The target was a Pseudomonadota phage tail assembly chaperone protein (E, or 41 or 14), possibly a single domain of it: MADEAETTSNPKIRTVPLDTPIIRGETKIESIQLRKPGGGELRGISLVQLGQLQADALHTLIPRISIPPLTKPEAMALEADDLLACGIEIGDFLLQNRRRTAAPEQ

The starting binder was a 115-residue nanobody: QVQLQESGGGLVQPGGSLRLSCAASGSTFGIYSMGWYRQPPGKQREWVATILDDGDTLYADSVKGRFAISRDNAKNTVYLQMNDLKPEDTAVYYCNAVKGRSSSWGQGTQVTVSS

Backbone model:
Amino acid sequence: MADEAETTSNPKIRTVPLDTPIIRGETKIESIQLRKPGGGELRGISLVQLGQLQADALHTLIPRISIPPLTKPEAMALEADDLLACGIEIGDFLLQNRRRTAAPEQ
Amino acid sequence: QVQLQESGGGLVQPGGSLRLSCAASGSTFGIYSMGWYRQPPGKQREWVATILDDGDTLYADSVKGRFAISRDNAKNTVYLQMNDLKPEDTAVYYCNAVKGRSSSWGQGTQVTVSS
Repeated sequence: MADEAETTSNPKIRTVPLDTPIIRGETKIESIQLRKPGGGELRGISLVQLGQLQADALHTLIPRISIPPLTKPEAMALEADDLLACGIEIGDFLLQNRRRTAAPEQ
Repeated sequence: QVQLQESGGGLVQPGGSLRLSCAASGSTFGIYSMGWYRQPPGKQREWVATILDDGDTLYADSVKGRFAISRDNAKNTVYLQMNDLKPEDTAVYYCNAVKGRSSSWGQGTQVTVSS
């Protein structure tokens, strides 16, 4: 569709398939999208802890940037592999914000 | 269980405004988020807006700047102010509340934007 090229050409949204779907009564959330966080969405979050993929930082940020929006309990209930998958995409967003030269690695 | 009752839908001209309301009753302790979804004719239900228990508001890109979600905690009521309505906003609008590992849905209220 012609309008999508104007609104979605920028890769500021990442899709994360969930290995363990989130259950909301009769529906399942089998994947989420993560938006690139703005400064307001990062409020109260240590960027160092976020870059280190600390679970508390991720649990705080994910409800603010996920589509559909997850609740804090849902974010805290993400299995380790799904939480890490979210963290990797979030970490990549952080590196893109400022003159990134290499992805964070062990 | 949480019972949700929507109101405020109707027929409006393009460029017009509507305000939807969703009142929560019953076992409302522990609701983390409330929000609005819509189902356009012949399409799947899509997310519109959410307000979290800390007051943060979140919007789908298609409605940013036109819609505003707000909450009256004393009344356990969430509102969706819809401005600059367009024909593509035509849908059944559903209120949703997420509590624990479940969600509750209202019955839906029809919004029709037509010249």

The target site comprised strand residues I23, R24, T27 and R35, helical residues E41, P63, R64, P73 and E74, and loop residues G25, R43 and I67 to T71. Both chains were numbered sequentially, without an antibody scheme. All structures and binding outcomes were computed, and none had experimental support. Each variant was compared with the parent sequence, meaning the best design up to that point.

The nanobody began without a reliable pose, so D54 in CDR2 had no assignable contacts. With the swap D54G, binding was predicted to be poorer. The variant also lacked a dependable pose, which left the result without a structural explanation.

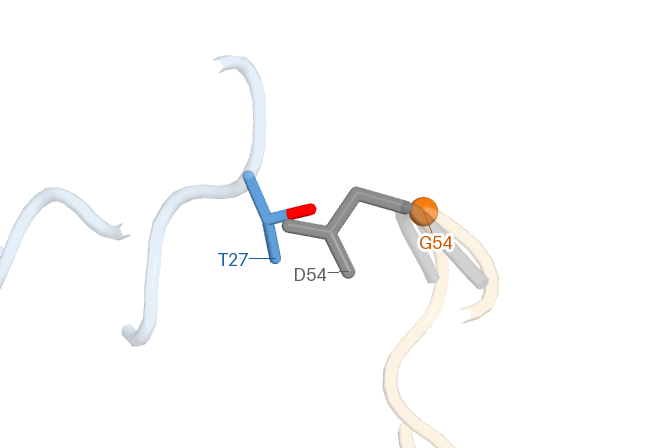
D54G near target T27, with the old binder laid onto the new pose, the old side chain gray, the new residue orange and the target blue. The close-ups each come from a single predicted structure, whose polar contacts are dashed; the description keeps to bonds found in a majority of the models.

L58F put an aromatic ring at another CDR2 position with no known partners. For this variant, the expected strength of binding shrank. The placement remained too uncertain to say what the ring met.

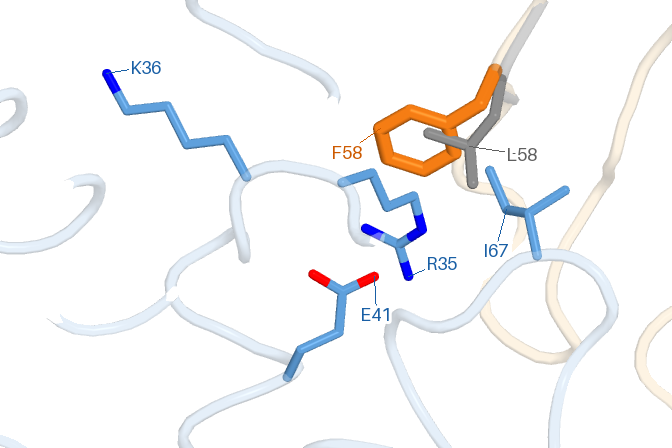
L58F with target R35, K36, E41 and I67, the old binder laid onto the new pose.

S33Q lengthened a CDR1 serine whose contacts were likewise undefined. The swap lowered predicted affinity. No trustworthy complex emerged, and the starting sequence remained the parent.

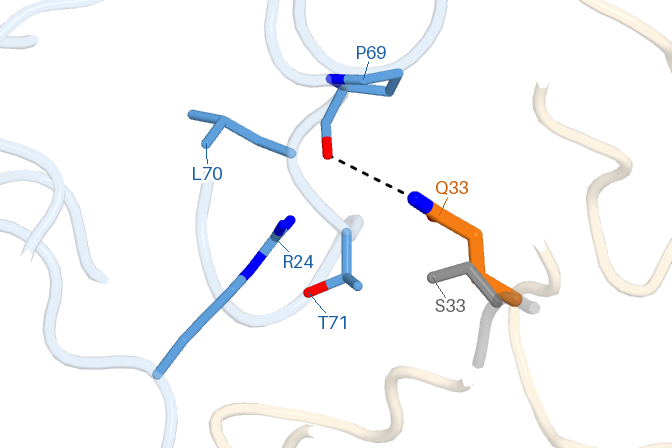
S33Q with target R24, P69, L70 and T71.

L52F in CDR2 and S103Q in CDR3 were made together, neither old residue having an established contact. Modelled binding was far better, and the pair entered the parent sequence. In the pose that now emerged, F52 lay against target P63 and P69, while Q103 rested on target R24 and hydrogen-bonded to T27. Aromatic rings stack well on proline, and glutamine reaches farther than serine, so either swap could have helped to anchor the binder.

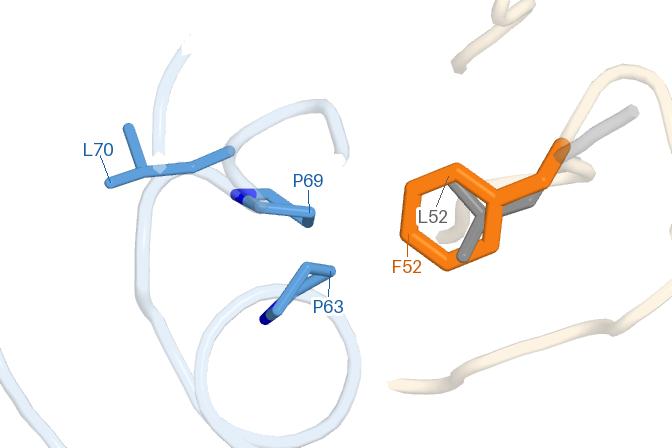
L52F with target P63, P69 and L70.

R101K altered a CDR3 arginine that leaned on target I23 and formed a backbone-to-backbone hydrogen bond with G25. The computed strength of binding persisted, and the parent was retained. Lysine kept both interactions, suggesting that another long, basic side chain could serve without the guanidinium group.

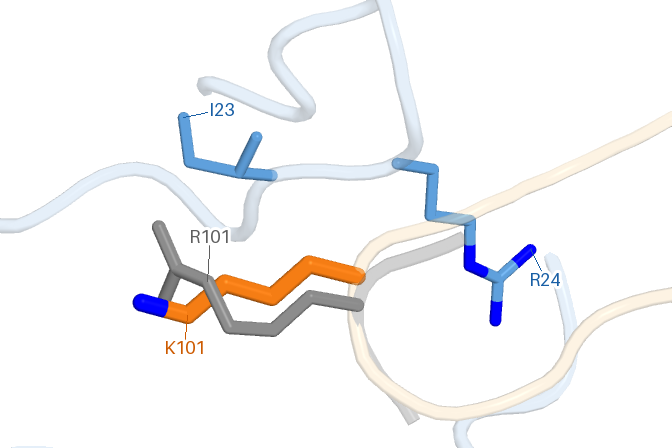
R101K with target I23 and R24.

S33R replaced the CDR1 serine, which in this parent just grazed target T71. The swap sharply lowered predicted affinity, and the pose became unreliable. Glutamine had also fared poorly here, so the position may have had little room for a long side chain.

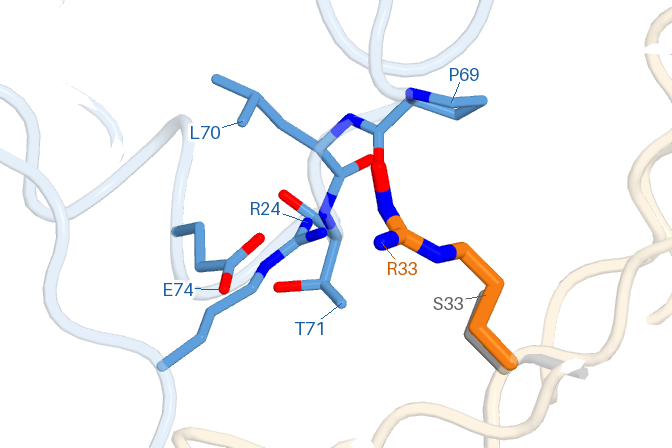
S33R with target R24, P69, L70, T71 and E74.

V98E introduced an acid in CDR3, where valine sat against target R24 and T71. Binding was expected to be far poorer, and no convincing pose remained. Although an arginine was close, the valine probably filled a snug contact in which a longer, charged group was costly to bury.

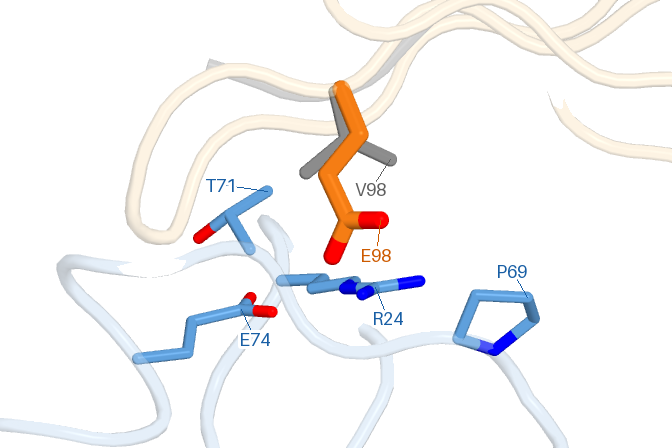
V98E laid onto the earlier pose, with target R24, P69, T71 and E74.

R101L and S102N changed adjacent CDR3 residues: the arginine that engaged target I23 and G25, and a serine that brushed R24 and G25. For this variant, the predicted strength of binding shrank. L101 kept the backbone hydrogen bond but lost I23, and N102 only skimmed G25. Leucine may have lacked the reach of arginine or lysine, although the two swaps were not separated.

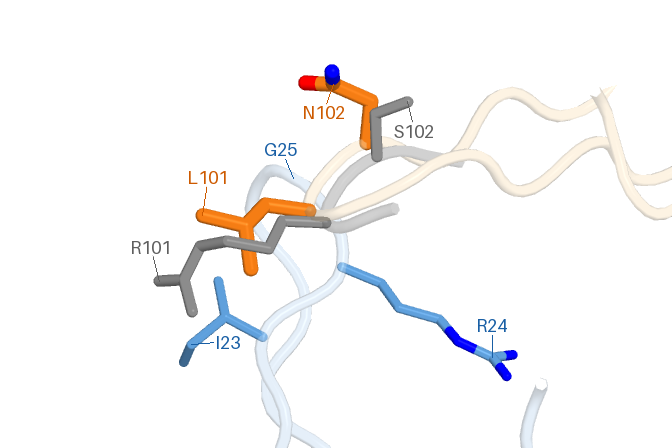
R101L and S102N with target I23, R24 and G25.

F52V removed the CDR2 ring that covered target P63 and P69. It reduced modelled affinity by a large margin and left no well-defined pose. Valine was probably too small to span the prolines, implying that hydrophobicity alone was insufficient here.

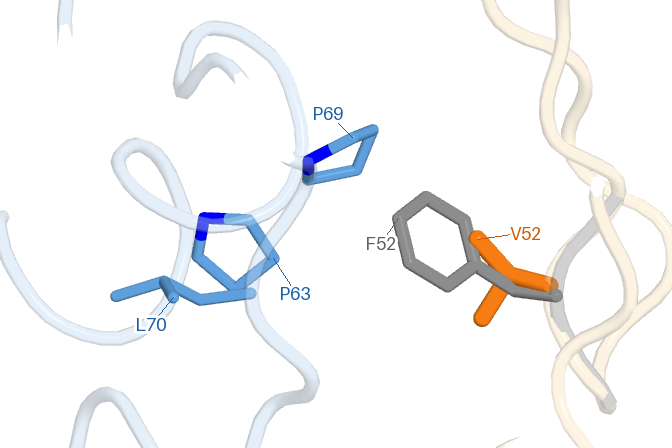
F52V laid onto the earlier pose, with target P63, P69 and L70.

Q103D shortened and charged the CDR3 residue that lay on target R24 and hydrogen-bonded to T27. Binding was predicted to be poorer. D103 still touched R24 but formed no salt bridge, the bond to T27 disappeared, and binder R101 lost its contact with target I23. The length and hydrogen-bond donor of glutamine apparently mattered more than a charge complementary to R24.

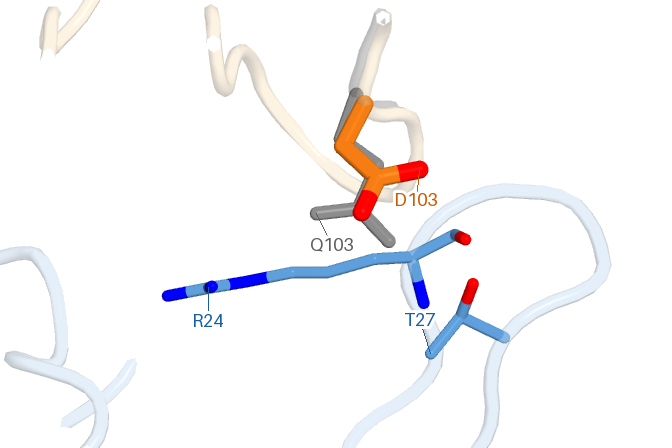
Q103D with target R24 and T27.

T50L enlarged a CDR2 threonine that pressed against target P69. The computed strength of binding fell steeply, and the nanobody could no longer be placed with confidence. Leucine may have crowded a proline that was already closely fitted.

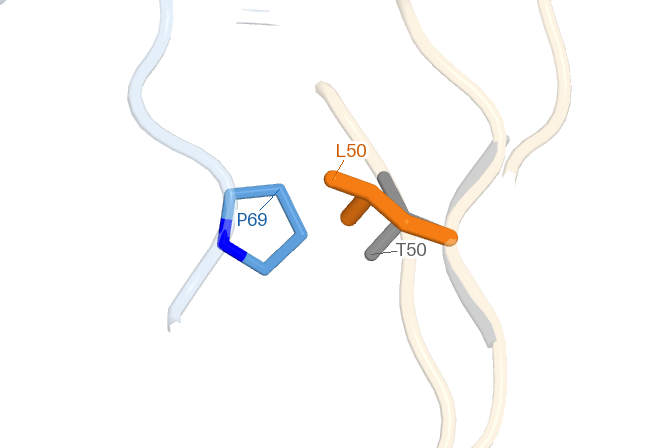
T50L laid onto the earlier pose, with target P69.

T50R and F52P together replaced the threonine on target P69 and the ring on P63 and P69. The pair greatly lowered predicted affinity, again leaving no reliable pose. A bulky charge at 50 and loss of the ring at 52 were both plausible causes, in line with the single swaps at those positions.

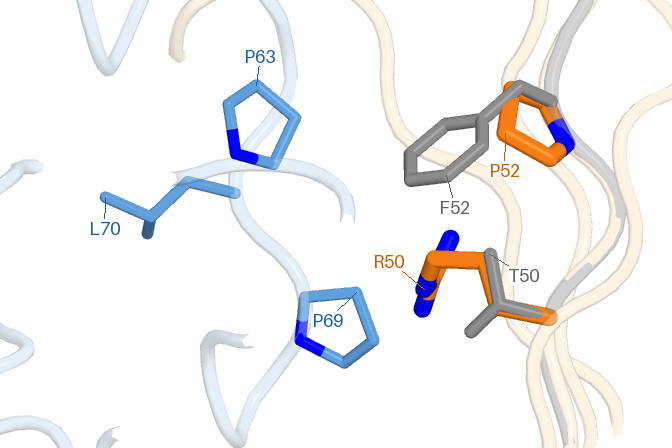
T50R and F52P laid onto the earlier pose, with target P63, P69 and L70.

Y32D replaced a CDR1 tyrosine that had no persistent contact with the target. Binding was expected to be far better, and the swap was carried forward. D32 settled against target T71 and P73, and the backbone of binder Y59 gained a hydrogen bond to target R35. No salt bridge to D32 appeared, so its smaller size may have allowed a closer fit, though these contacts only partly explained so large a gain.

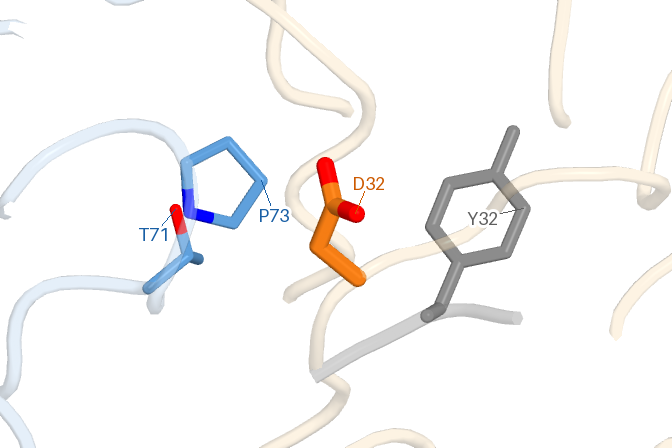
Y32D with target T71 and P73.

L58I and R101D were combined, altering the CDR2 leucine on target R64 and P69 and the CDR3 arginine at I23 and G25. The modelled strength of binding dropped markedly, and the pose was lost. A short acid at 101 could plausibly have forfeited the I23 contact, but this variant alone could not apportion the loss.

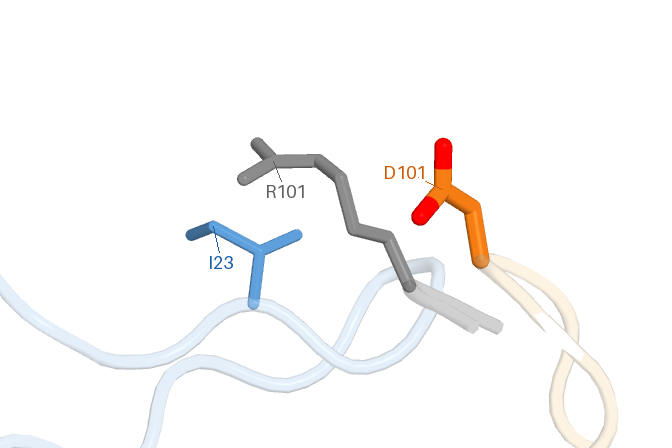
R101D laid onto the earlier pose, with target I23.

L58I was then made alone, at the leucine lying against target R64 and P69. It raised predicted affinity and joined the parent sequence. I58 kept both contacts, while salt bridges appeared from binder D56 to target R64 and from binder K64 to target E41; the Y59 backbone bond to target R35 was lost. Isoleucine's branching may have adjusted the seating of CDR2 enough to bring these charges together. The result also pointed to R101D as the damaging swap in the preceding pair.

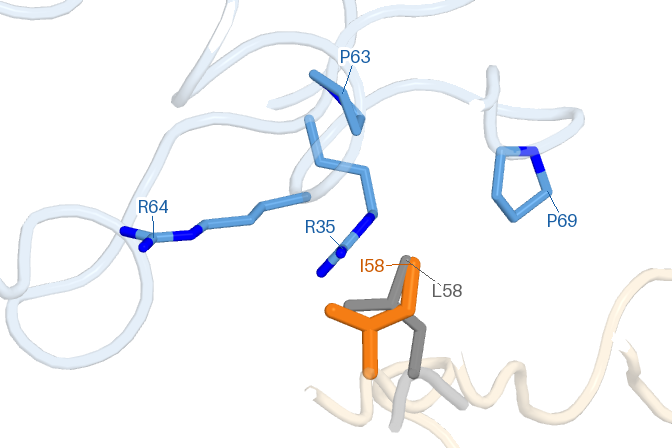
L58I with target R35, P63, R64 and P69.

T57D placed an acid in CDR2, where threonine made only a glancing contact with target R43. Binding was predicted to be comparable, and the parent was kept. D57 found no lasting partner, which suggested that the position lay at the margin of the interface.

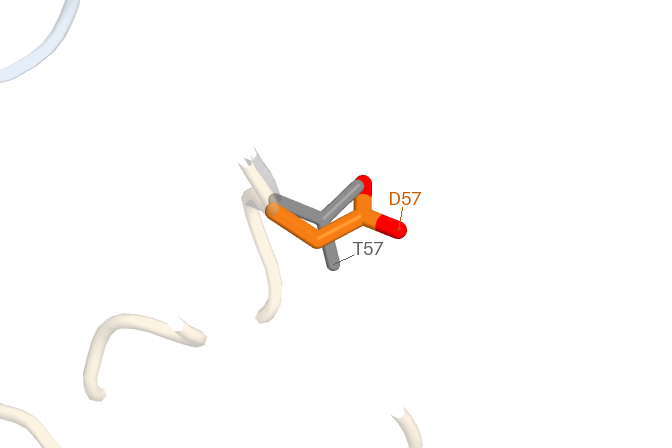
T57D, with no target residue close enough to be drawn.

The best design carried Y32D, L52F, L58I and S103Q, and had a confident modelled interface and far better predicted binding than the start: QVQLQESGGGLVQPGGSLRLSCAASGSTFGIDSMGWYRQPPGKQREWVATIFDDGDTIYADSVKGRFAISRDNAKNTVYLQMNDLKPEDTAVYYCNAVKGRSQSWGQGTQVTVSS

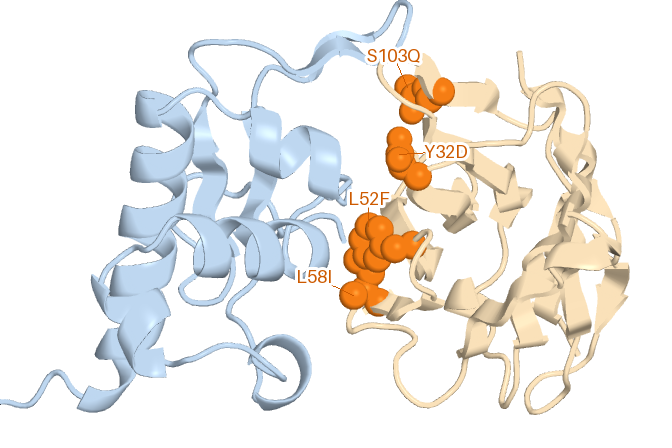
The final complex, with the target pale blue, the binder pale orange and the side chains differing from the start as orange spheres.

Overall, the predictions favored a binder fitted closely around the target's prolines. Binder W47, T50 and I58 converged on target P69, with W47 also touching R35 and I67, and F52 finally rested on P63. This patch preferred an aromatic ring at 52, a compact residue at 50 and isoleucine over leucine at 58. Salt bridges bordered it, from binder D56 to target R43 and R64, binder D61 to target R35, and binder K64 to target E41. K64 also lay near the like-charged target R35, and none of these three binder positions was varied.

Around target T71, the models favored small side chains: aspartate at 32, serine at 33 and valine at 98. Along the target segment from I23 to T27, they favored longer ones: arginine or lysine at 101, and glutamine at 103 to reach T27. The changes to avoid were added bulk at 33 or 50, loss of the ring at 52, and acids at 98, 103 and probably 101. A nearby target arginine was not sufficient reason to add a negative charge, since no such swap at 57, 98 or 103 improved predicted binding.